# Designing a minibinder for an SMI1 / KNR4 family protein

The target is an SMI1 / KNR4 family protein from Flavobacteriaceae.

Target sequence: MNNEVLPTTYLGRELPKEYVNSIEKGETFPEWLTMFPHTEYEHSTEIEVWSKEYLLSYTYSKSFCNYAFFTRDDIDFSMLQTRDEDTLTPEELQSAFAIGAVNEGFVFINLHDGSLWIWYHDMFCEKVAENFSDFQNLLTKEPVDRDE

Starting binder: PDGLSFEERVKLFKIEDKKNVVFMVKVRQIKKKYKISEKDIRKMRSRSWNALVDLVRGKISYEEAREKLLEIAEEFVKKHEQYPELKELLPILQ

Co-folded model of the target and the binder:
């Protein structure tokens, strides 16, 4: 196991304690995220929450999907879009701390308020949890059983 | 299937990805005015991303990827034909 300690800050902002503690303890995370529970939009998406070892490795950004997304050389943050009920500024997105991946994007912590979001490849962002503890409660080993 | 190198496929991916992002952003701008299903937009996004990934991985040719991206968009536009502004976006992908 790597004995290095994750930095507790990113771009001058504190990482949420619950997240750092979980990662430093070496916790593993279930592979499915329940999106928008108890609404008509409820669904599951496959997710990888990155381990401490992966975060400390510079190579996590080199997988093709991550590489293509991170190597966009002309990201226009003015194209940021969210659901009507969500509020996210381009500045908040520029300082986002990525903690994992879904098929079409990245899961990130908004360091301004500790909330959890997905940033999709079409510049659409949506909040999935208010904090890391709530986010963990949405992770499951199997997708939610729904007819849709 | 078309003999292109990985680097050539990445260049073509970036060209088509930029067009797709512009298209998708404009679809969402139109959605704000109308009752367009978020499920339909997410399905279109997922299918389009998969076609782009297939291109760069060499599973389909560049021409096949372009045809698939346009087909996906045309299906979406046809399903929402009551909103003629959507059809005006198709040239972005051509």
């Amino acid at each position: 196991m790597n004995n290095e300690v994750l930095p507790t800050t990113y771009l001058g902002r504190e990482l949420p304690k619950e997240y750092v503690n979980s990662i430093e303890k070496g916790e593993t995370f279930p592979e499915w995220l329940t999106m928008f529970p108890h609404t008509e939009y409820e669904h599951s998406t496959e997710i990888e929450v990155w381990s401490k070892e992966y975060l400390l490795s510079y190579t996590y950004s080199k997988s093709f999907c991550n590489y293509a997304f991170f190597t966009r050389d002309d990201i226009d943050f003015s194209m940021l879009q969210t659901r009507d009920e969500d509020t996210l500024t381009p500045e908040e997105l520029q300082s986002a701390f990525a903690i994992g991946a879904v098929n079409e994007g990245f899961v990130f912590i908004n360091l301004h308020d500790g909330s959890l979001w997905i940033w999709y490849h079409d510049m659409f962002c949506e909040k999935v949890a208010e904090n890391f503890s709530d986010f963990q409660n949405l992770l499951t080993k199997e997708p939610v059983d729904r007819d849709e | 299937p078309d003999g292109l190198s990985f680097e050539e496929r990445v260049k073509l991916f970036k060209i088509e990805d930029k067009k797709n992002v512009v298209f998708m952003v404009k679809v969402r701008q139109i959605k704000k005015k109308y009752k367009i299903s978020e499920k339909d937009i997410r399905k279109m996004r997922s299918r389009s991303w998969n076609a782009l990934v297939d291109l760069v991985r060499g599973k389909i040719s560049y021409e096949e990827a372009r045809e698939k991206l346009l087909e996906i968009a045309e299906e979406f536009v046809k399903k929402h034909e009551q909103y003629p502004e959507l059809k005006e976006l198709l040239p972005i992908l051509q």

All structures and binding outcomes here are computer predictions, not measurements.

## Lys18Thr + Arg28Asn + Arg45Tyr

The starting binder is the first template, the design to beat. Its Lys18 pairs with target Asp74, Arg28 with target Asp122, and Arg45 with target Glu104 and Asp122. What happens when all three lose their charge?

Predicted binding diminishes sharply, and the template stays. No reliable pose emerges, plausibly because these acidic target residues lose their partners.

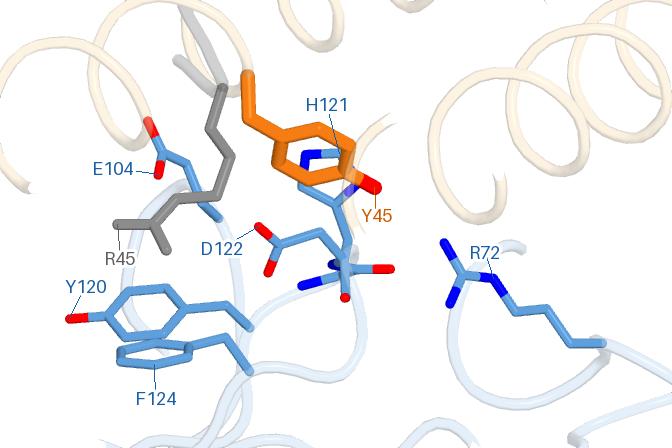
Arg45Tyr laid onto the template's pose near target Glu104 and Asp122, with the old side chain gray, the new orange and target residues blue. Only one of the repeated predictions is pictured each time, with dashes for its possible hydrogen bonds; some don't hold up in repeat predictions, and the text doesn't count them.

## Val21Thr

Binder Val21 only grazes target Arg72, Met79, His121 and Met123. How does a similarly sized polar residue fare?

The change is predicted to be beneficial, and this candidate becomes the template. Thr21 hydrogen-bonds to the backbone of target His121 and rests against Asp122 and Met123. Its hydroxyl, which valine lacks, probably explains the gain.

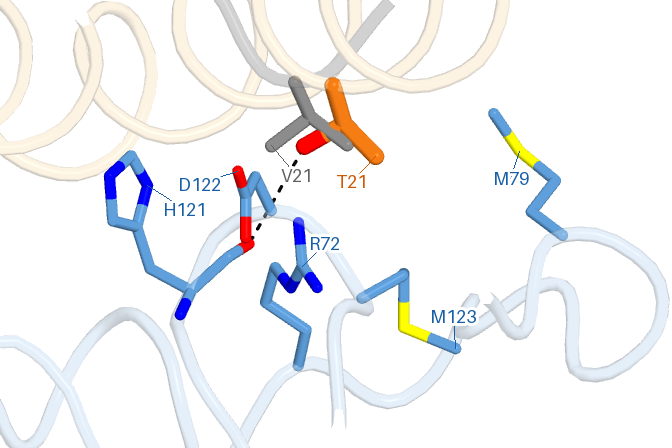
Val21Thr beside target His121, Asp122 and Met123.

## Arg45Met

Binder Arg45 forms a salt bridge with target Glu104 and lies against Tyr120, His121 and Asp122. What does methionine do here?

It is computed to be highly unfavorable and is dropped. Met45 touches target Glu104, His121 and Asp122, but the binder shifts and its Lys18 loses the bridge to target Asp74. Packing apparently cannot replace arginine's charged tip.

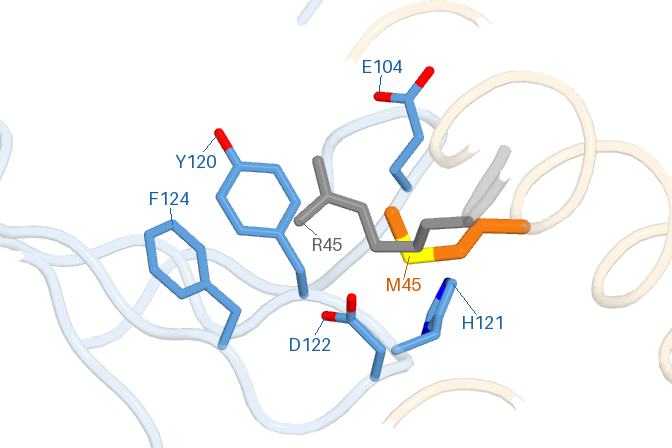
Arg45Met among target Glu104, His121 and Asp122.

## Phe13Glu

Binder Phe13 rests on target Ala68. What follows from placing an acid here?

Glutamate is predicted to diminish binding, so the template stands. Glu13 pairs with target Arg72, the pose moves, and binder Asp17 and Lys18 lose their salt bridges. The new acid may compete with Asp17 for the same arginine.

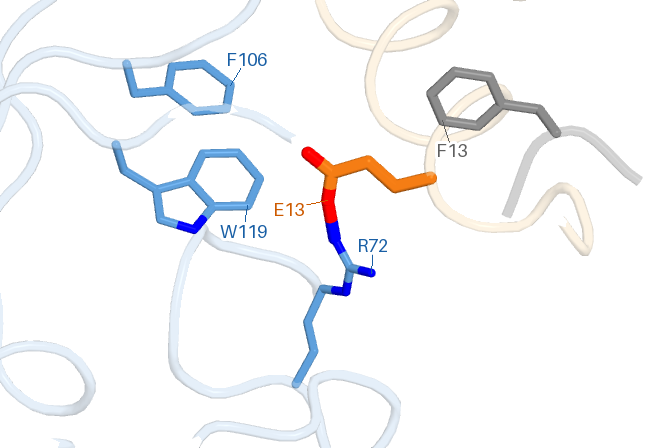
Phe13Glu near target Arg72, with the old binder laid onto the new pose.

## Lys14Trp + Met24Arg + Arg45Gln

Binder Lys14 touches target Arg72, Met24 touches target Asp122, and Arg45 pairs with target Glu104. How does replacing all three turn out?

The set is predicted to be strongly deleterious and is discarded. The binder cannot be placed with confidence. Losing Arg45 is a likely contributor, though the effects are not separated.

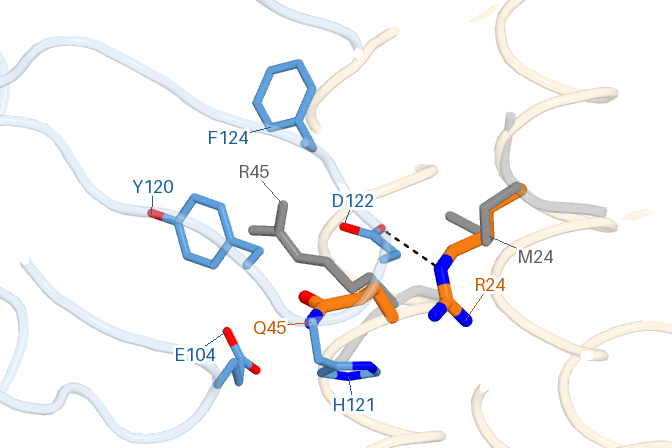
Arg45Gln and Met24Arg with target Glu104 and Asp122.

## Thr21Val + Val25Ile

Binder Thr21 bonds to the backbone of target His121, while Val25 sits against target Met79 and Gln81. What if both become more hydrophobic?

Computed binding falls steeply, and neither change is kept. Val21 makes only glancing contact, Ile25 meets target Met79 and Met123, and binder Val22 loses Met79. The drop exceeds threonine's earlier gain, suggesting that isoleucine's bulk also costs something.

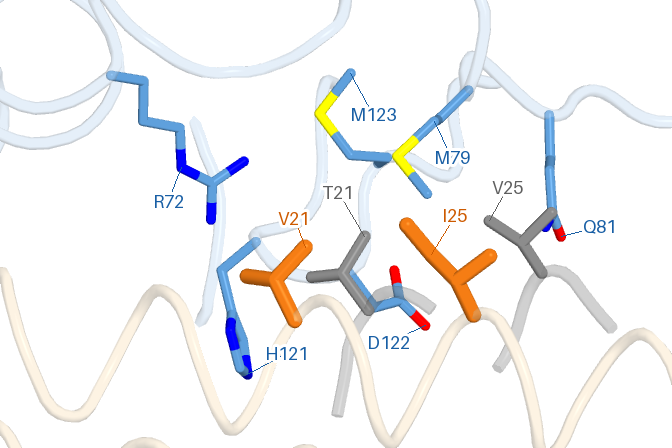
Thr21Val and Val25Ile near target Met79, His121 and Met123.

## Phe13Leu + Arg28Glu + Arg42Gln

Binder Phe13 contacts target Ala68, Arg28 contacts target Phe124, and Arg42 pairs with target Glu126. What comes of replacing the ring and both arginines?

The combination is predicted to boost binding and becomes the template. Leu13 has no lasting contact, Glu28 keeps target Phe124, and Gln42 hydrogen-bonds to target Glu104 and touches Tyr120. Binder Lys32 and Glu38 gain bridges to target Asp84 and Arg83, respectively, which may explain the benefit. Binder Arg45 now pairs with target Asp122 instead of Glu104 and gains a backbone hydrogen bond with His121, while binder Thr21 loses its own.

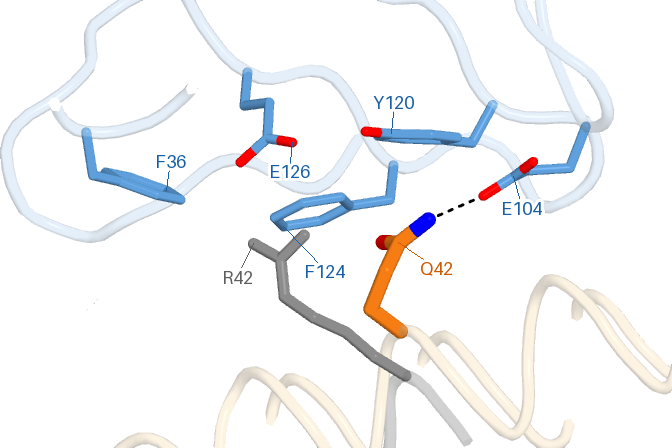
Arg42Gln with target Glu104, Tyr120 and Glu126.

## Val22Glu + Arg45Tyr

Binder Val22 leans on target Met79, and Arg45 contacts target Glu104, Tyr120, His121, Asp122 and Phe124. How do an acid and an aromatic ring compare?

They are computed to be very unfavorable, leaving the template unchanged. No dependable pose results. Both placing a charge beside methionine and removing arginine could contribute.

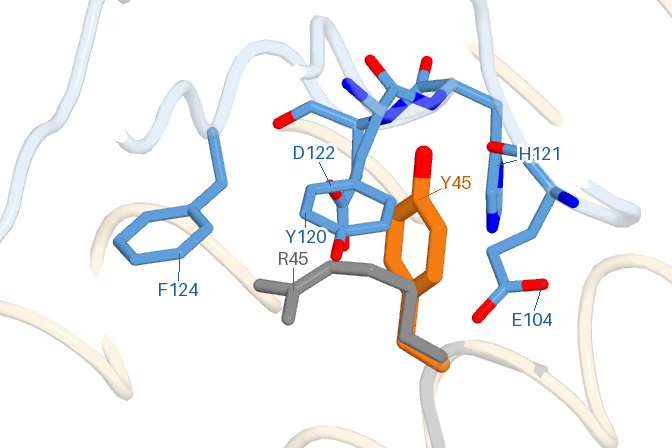
Arg45Tyr overlaid on the template's pose near target Tyr120 and Asp122.

## Arg45Asn

Binder Arg45 bridges to target Asp122 and packs against Tyr120 and Phe124. What is the effect of a short, neutral amide?

Asparagine is predicted to diminish binding greatly and is not retained. The binder's placement becomes uncertain, which suggests that the site needs arginine's charge and reach together.

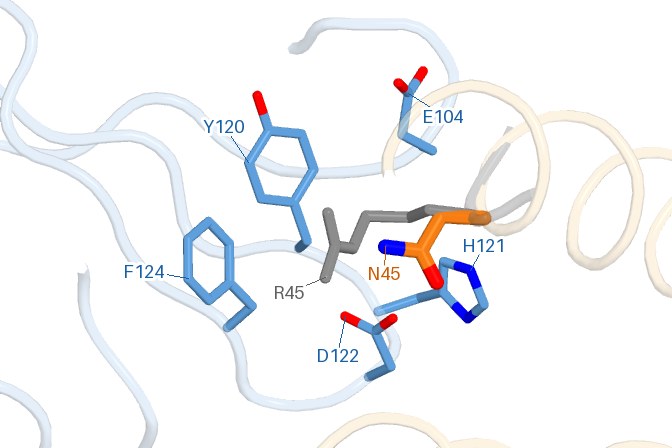
Arg45Asn overlaid on the template's pose near target Glu104, Asp122 and Phe124.

## Val25Gln

Binder Val25 nestles against target Met79 and Gln81. How does a longer, polar side chain do?

This change is predicted to be severely deleterious, so valine stays. No convincing pose is found. Taken with the isoleucine candidate, this hints at a preference for a compact hydrophobic residue.

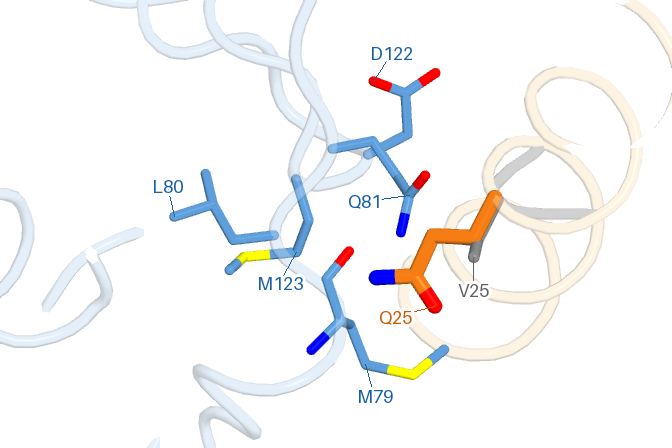
Val25Gln laid onto the template's pose beside target Met79 and Gln81.

## Asn20Arg + Val22Ile + Gln29Tyr

Binder Asn20 skims target His121 and Asp122, Val22 contacts target Met79, and Gln29 brushes target Gln81. What happens when all three grow?

Modelled binding is much poorer, and the template holds. Crowding is possible, but there is no trustworthy pose to show the cause.

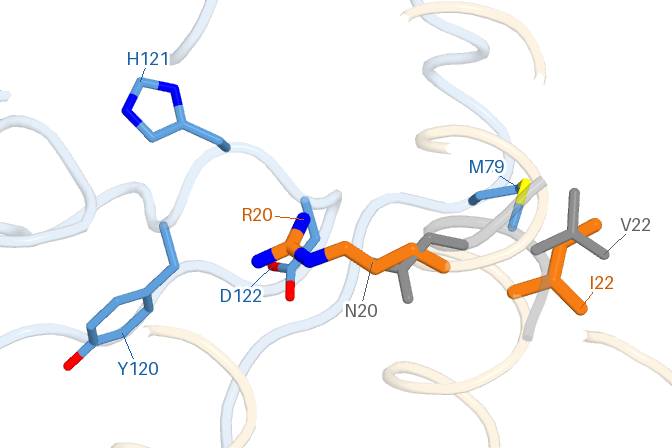
Asn20Arg and Val22Ile with target Met79, His121 and Asp122.

## Gln42Arg + Ser46Arg

Binder Gln42 hydrogen-bonds to target Glu104 and touches Tyr120, while Ser46 hardly reaches target Asn103 and Glu104. What do two arginines bring?

The pair is computed to be favorable and enters the template. Arg42 lies against target His43, and Arg46 forms a salt bridge with target Glu104. Added positive charge probably suits this acidic loop, although neither change is tested alone.

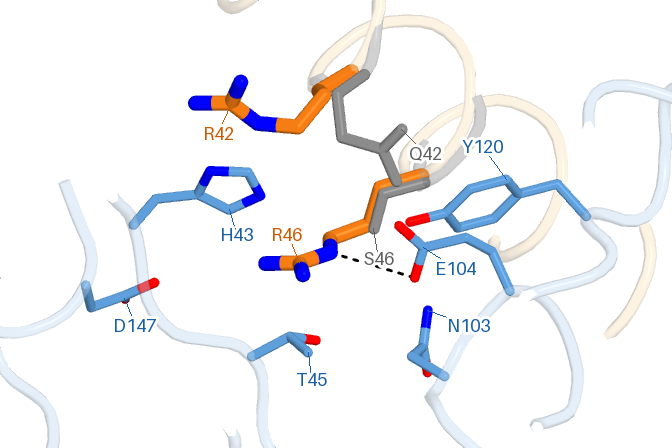
Gln42Arg and Ser46Arg near target His43, Asn103 and Glu104.

## Asp17Ala + Glu28Gln + Glu38Leu

Binder Asp17 hydrogen-bonds to target His121, Glu28 touches target Phe124, and Glu38 meets target Tyr41 and bridges to Arg83. What does neutralizing these acids do?

It is predicted to be deleterious, so the acids remain. Ala17 touches target Phe70, while Gln28 and Leu38 preserve the earlier packing. The missing hydrogen bond and salt bridge may account for the decline.

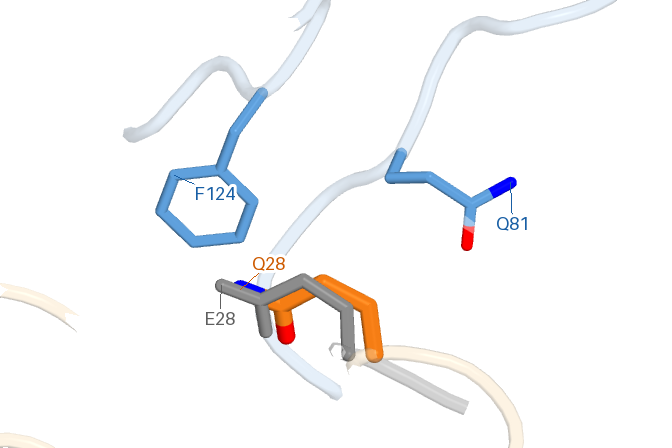
Glu28Gln beside target Gln81 and Phe124.

## Leu13Arg + Lys14Gly

Binder Leu13 has no stable partner, whereas Lys14 hydrogen-bonds to target Thr71 and lies along Arg72. How does moving the positive charge to position 13 play out?

This candidate is computed to be markedly unfavorable and is set aside. In a shifted pose, Arg13 meets target Phe106, Gly14 holds nothing steadily, and binder Asp17 and Lys18 lose their bonds to target His121 and Asp74. Glycine may also weaken the helix.

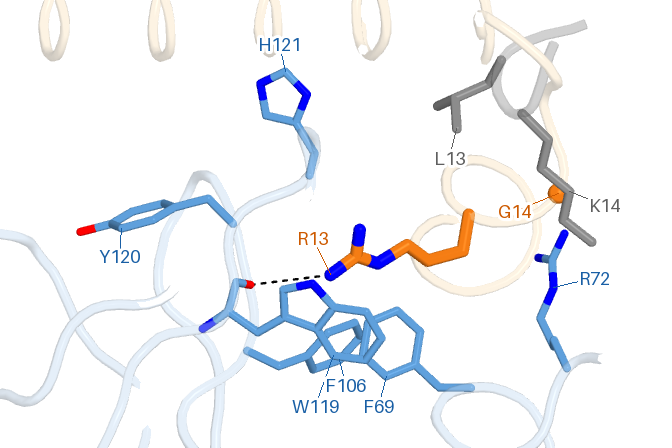
Leu13Arg and Lys14Gly near target Arg72 and Phe106, with the old binder laid onto the new pose.

## Lys14Tyr + Glu38Asp

Binder Lys14 engages target Thr71 and Arg72, and Glu38 engages target Tyr41 and Arg83. What results from a ring and a shorter acid?

The pair is predicted to be neutral, and the template is retained. Tyr14 hydrogen-bonds to target Thr71 and the backbone from Phe70 to Arg72, while Asp38 keeps both partners. Each replacement seems to fill its predecessor's role.

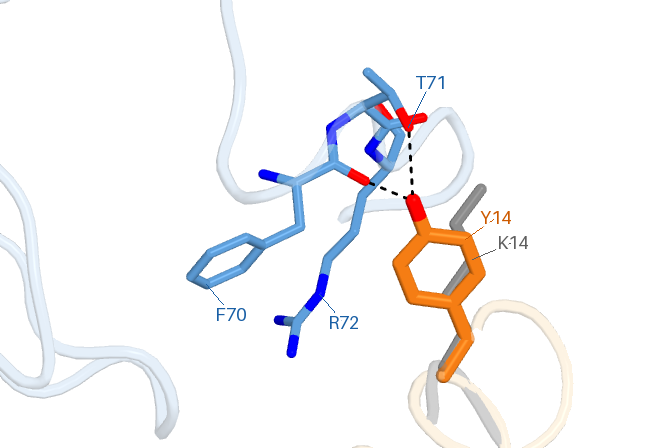
Lys14Tyr against target Phe70, Thr71 and Arg72.

## Val21Thr + Phe13Leu + Arg28Glu + Ser46Arg

The best design carries these changes, with position 42 back at arginine, and is predicted to bind far better than the start.

Final binder: PDGLSFEERVKLLKIEDKKNTVFMVKVEQIKKKYKISEKDIRKMRRRSWNALVDLVRGKISYEEAREKLLEIAEEFVKKHEQYPELKELLPILQ

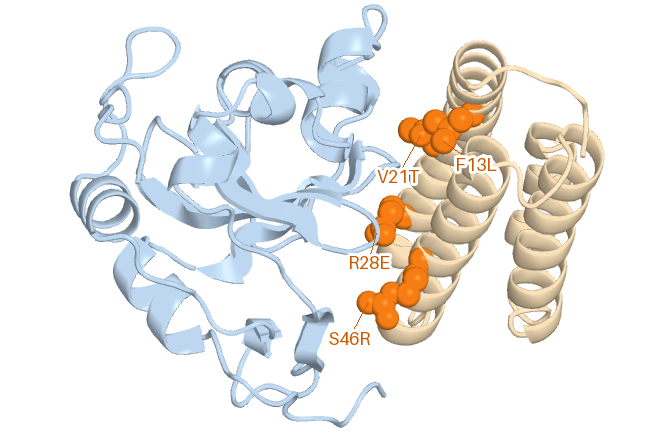
The final complex, with the target pale blue, the binder pale orange and side chains that differ from the start as orange spheres.

## What this target wants

Above all, the predictions favor Arg45 on the binder's second helix, among target Glu104, Tyr120, His121, Asp122 and Phe124. Every candidate replacing it fares far worse. The favored design supports it with Arg42 at target His43, Arg46 at target Glu104, Trp49 against target Glu104 and His121, and an acid at position 38 facing target Arg83.

On the first helix, the predictions favor small, polar Thr21 beside target Asp122 and Met123, and compact valines at 22 and 25 against target Met79. Polar contacts flank these: lysine or tyrosine at 14 for target Thr71, Asp17 for target His121, and Lys18 and Lys32 for target Asp74 and Asp84.

They disfavor an acid at binder position 13 and larger residues at 25. Evidence from combined changes also argues against glycine at 14, charge or bulk at 22, and removing the acids at 17, 28 and 38 together.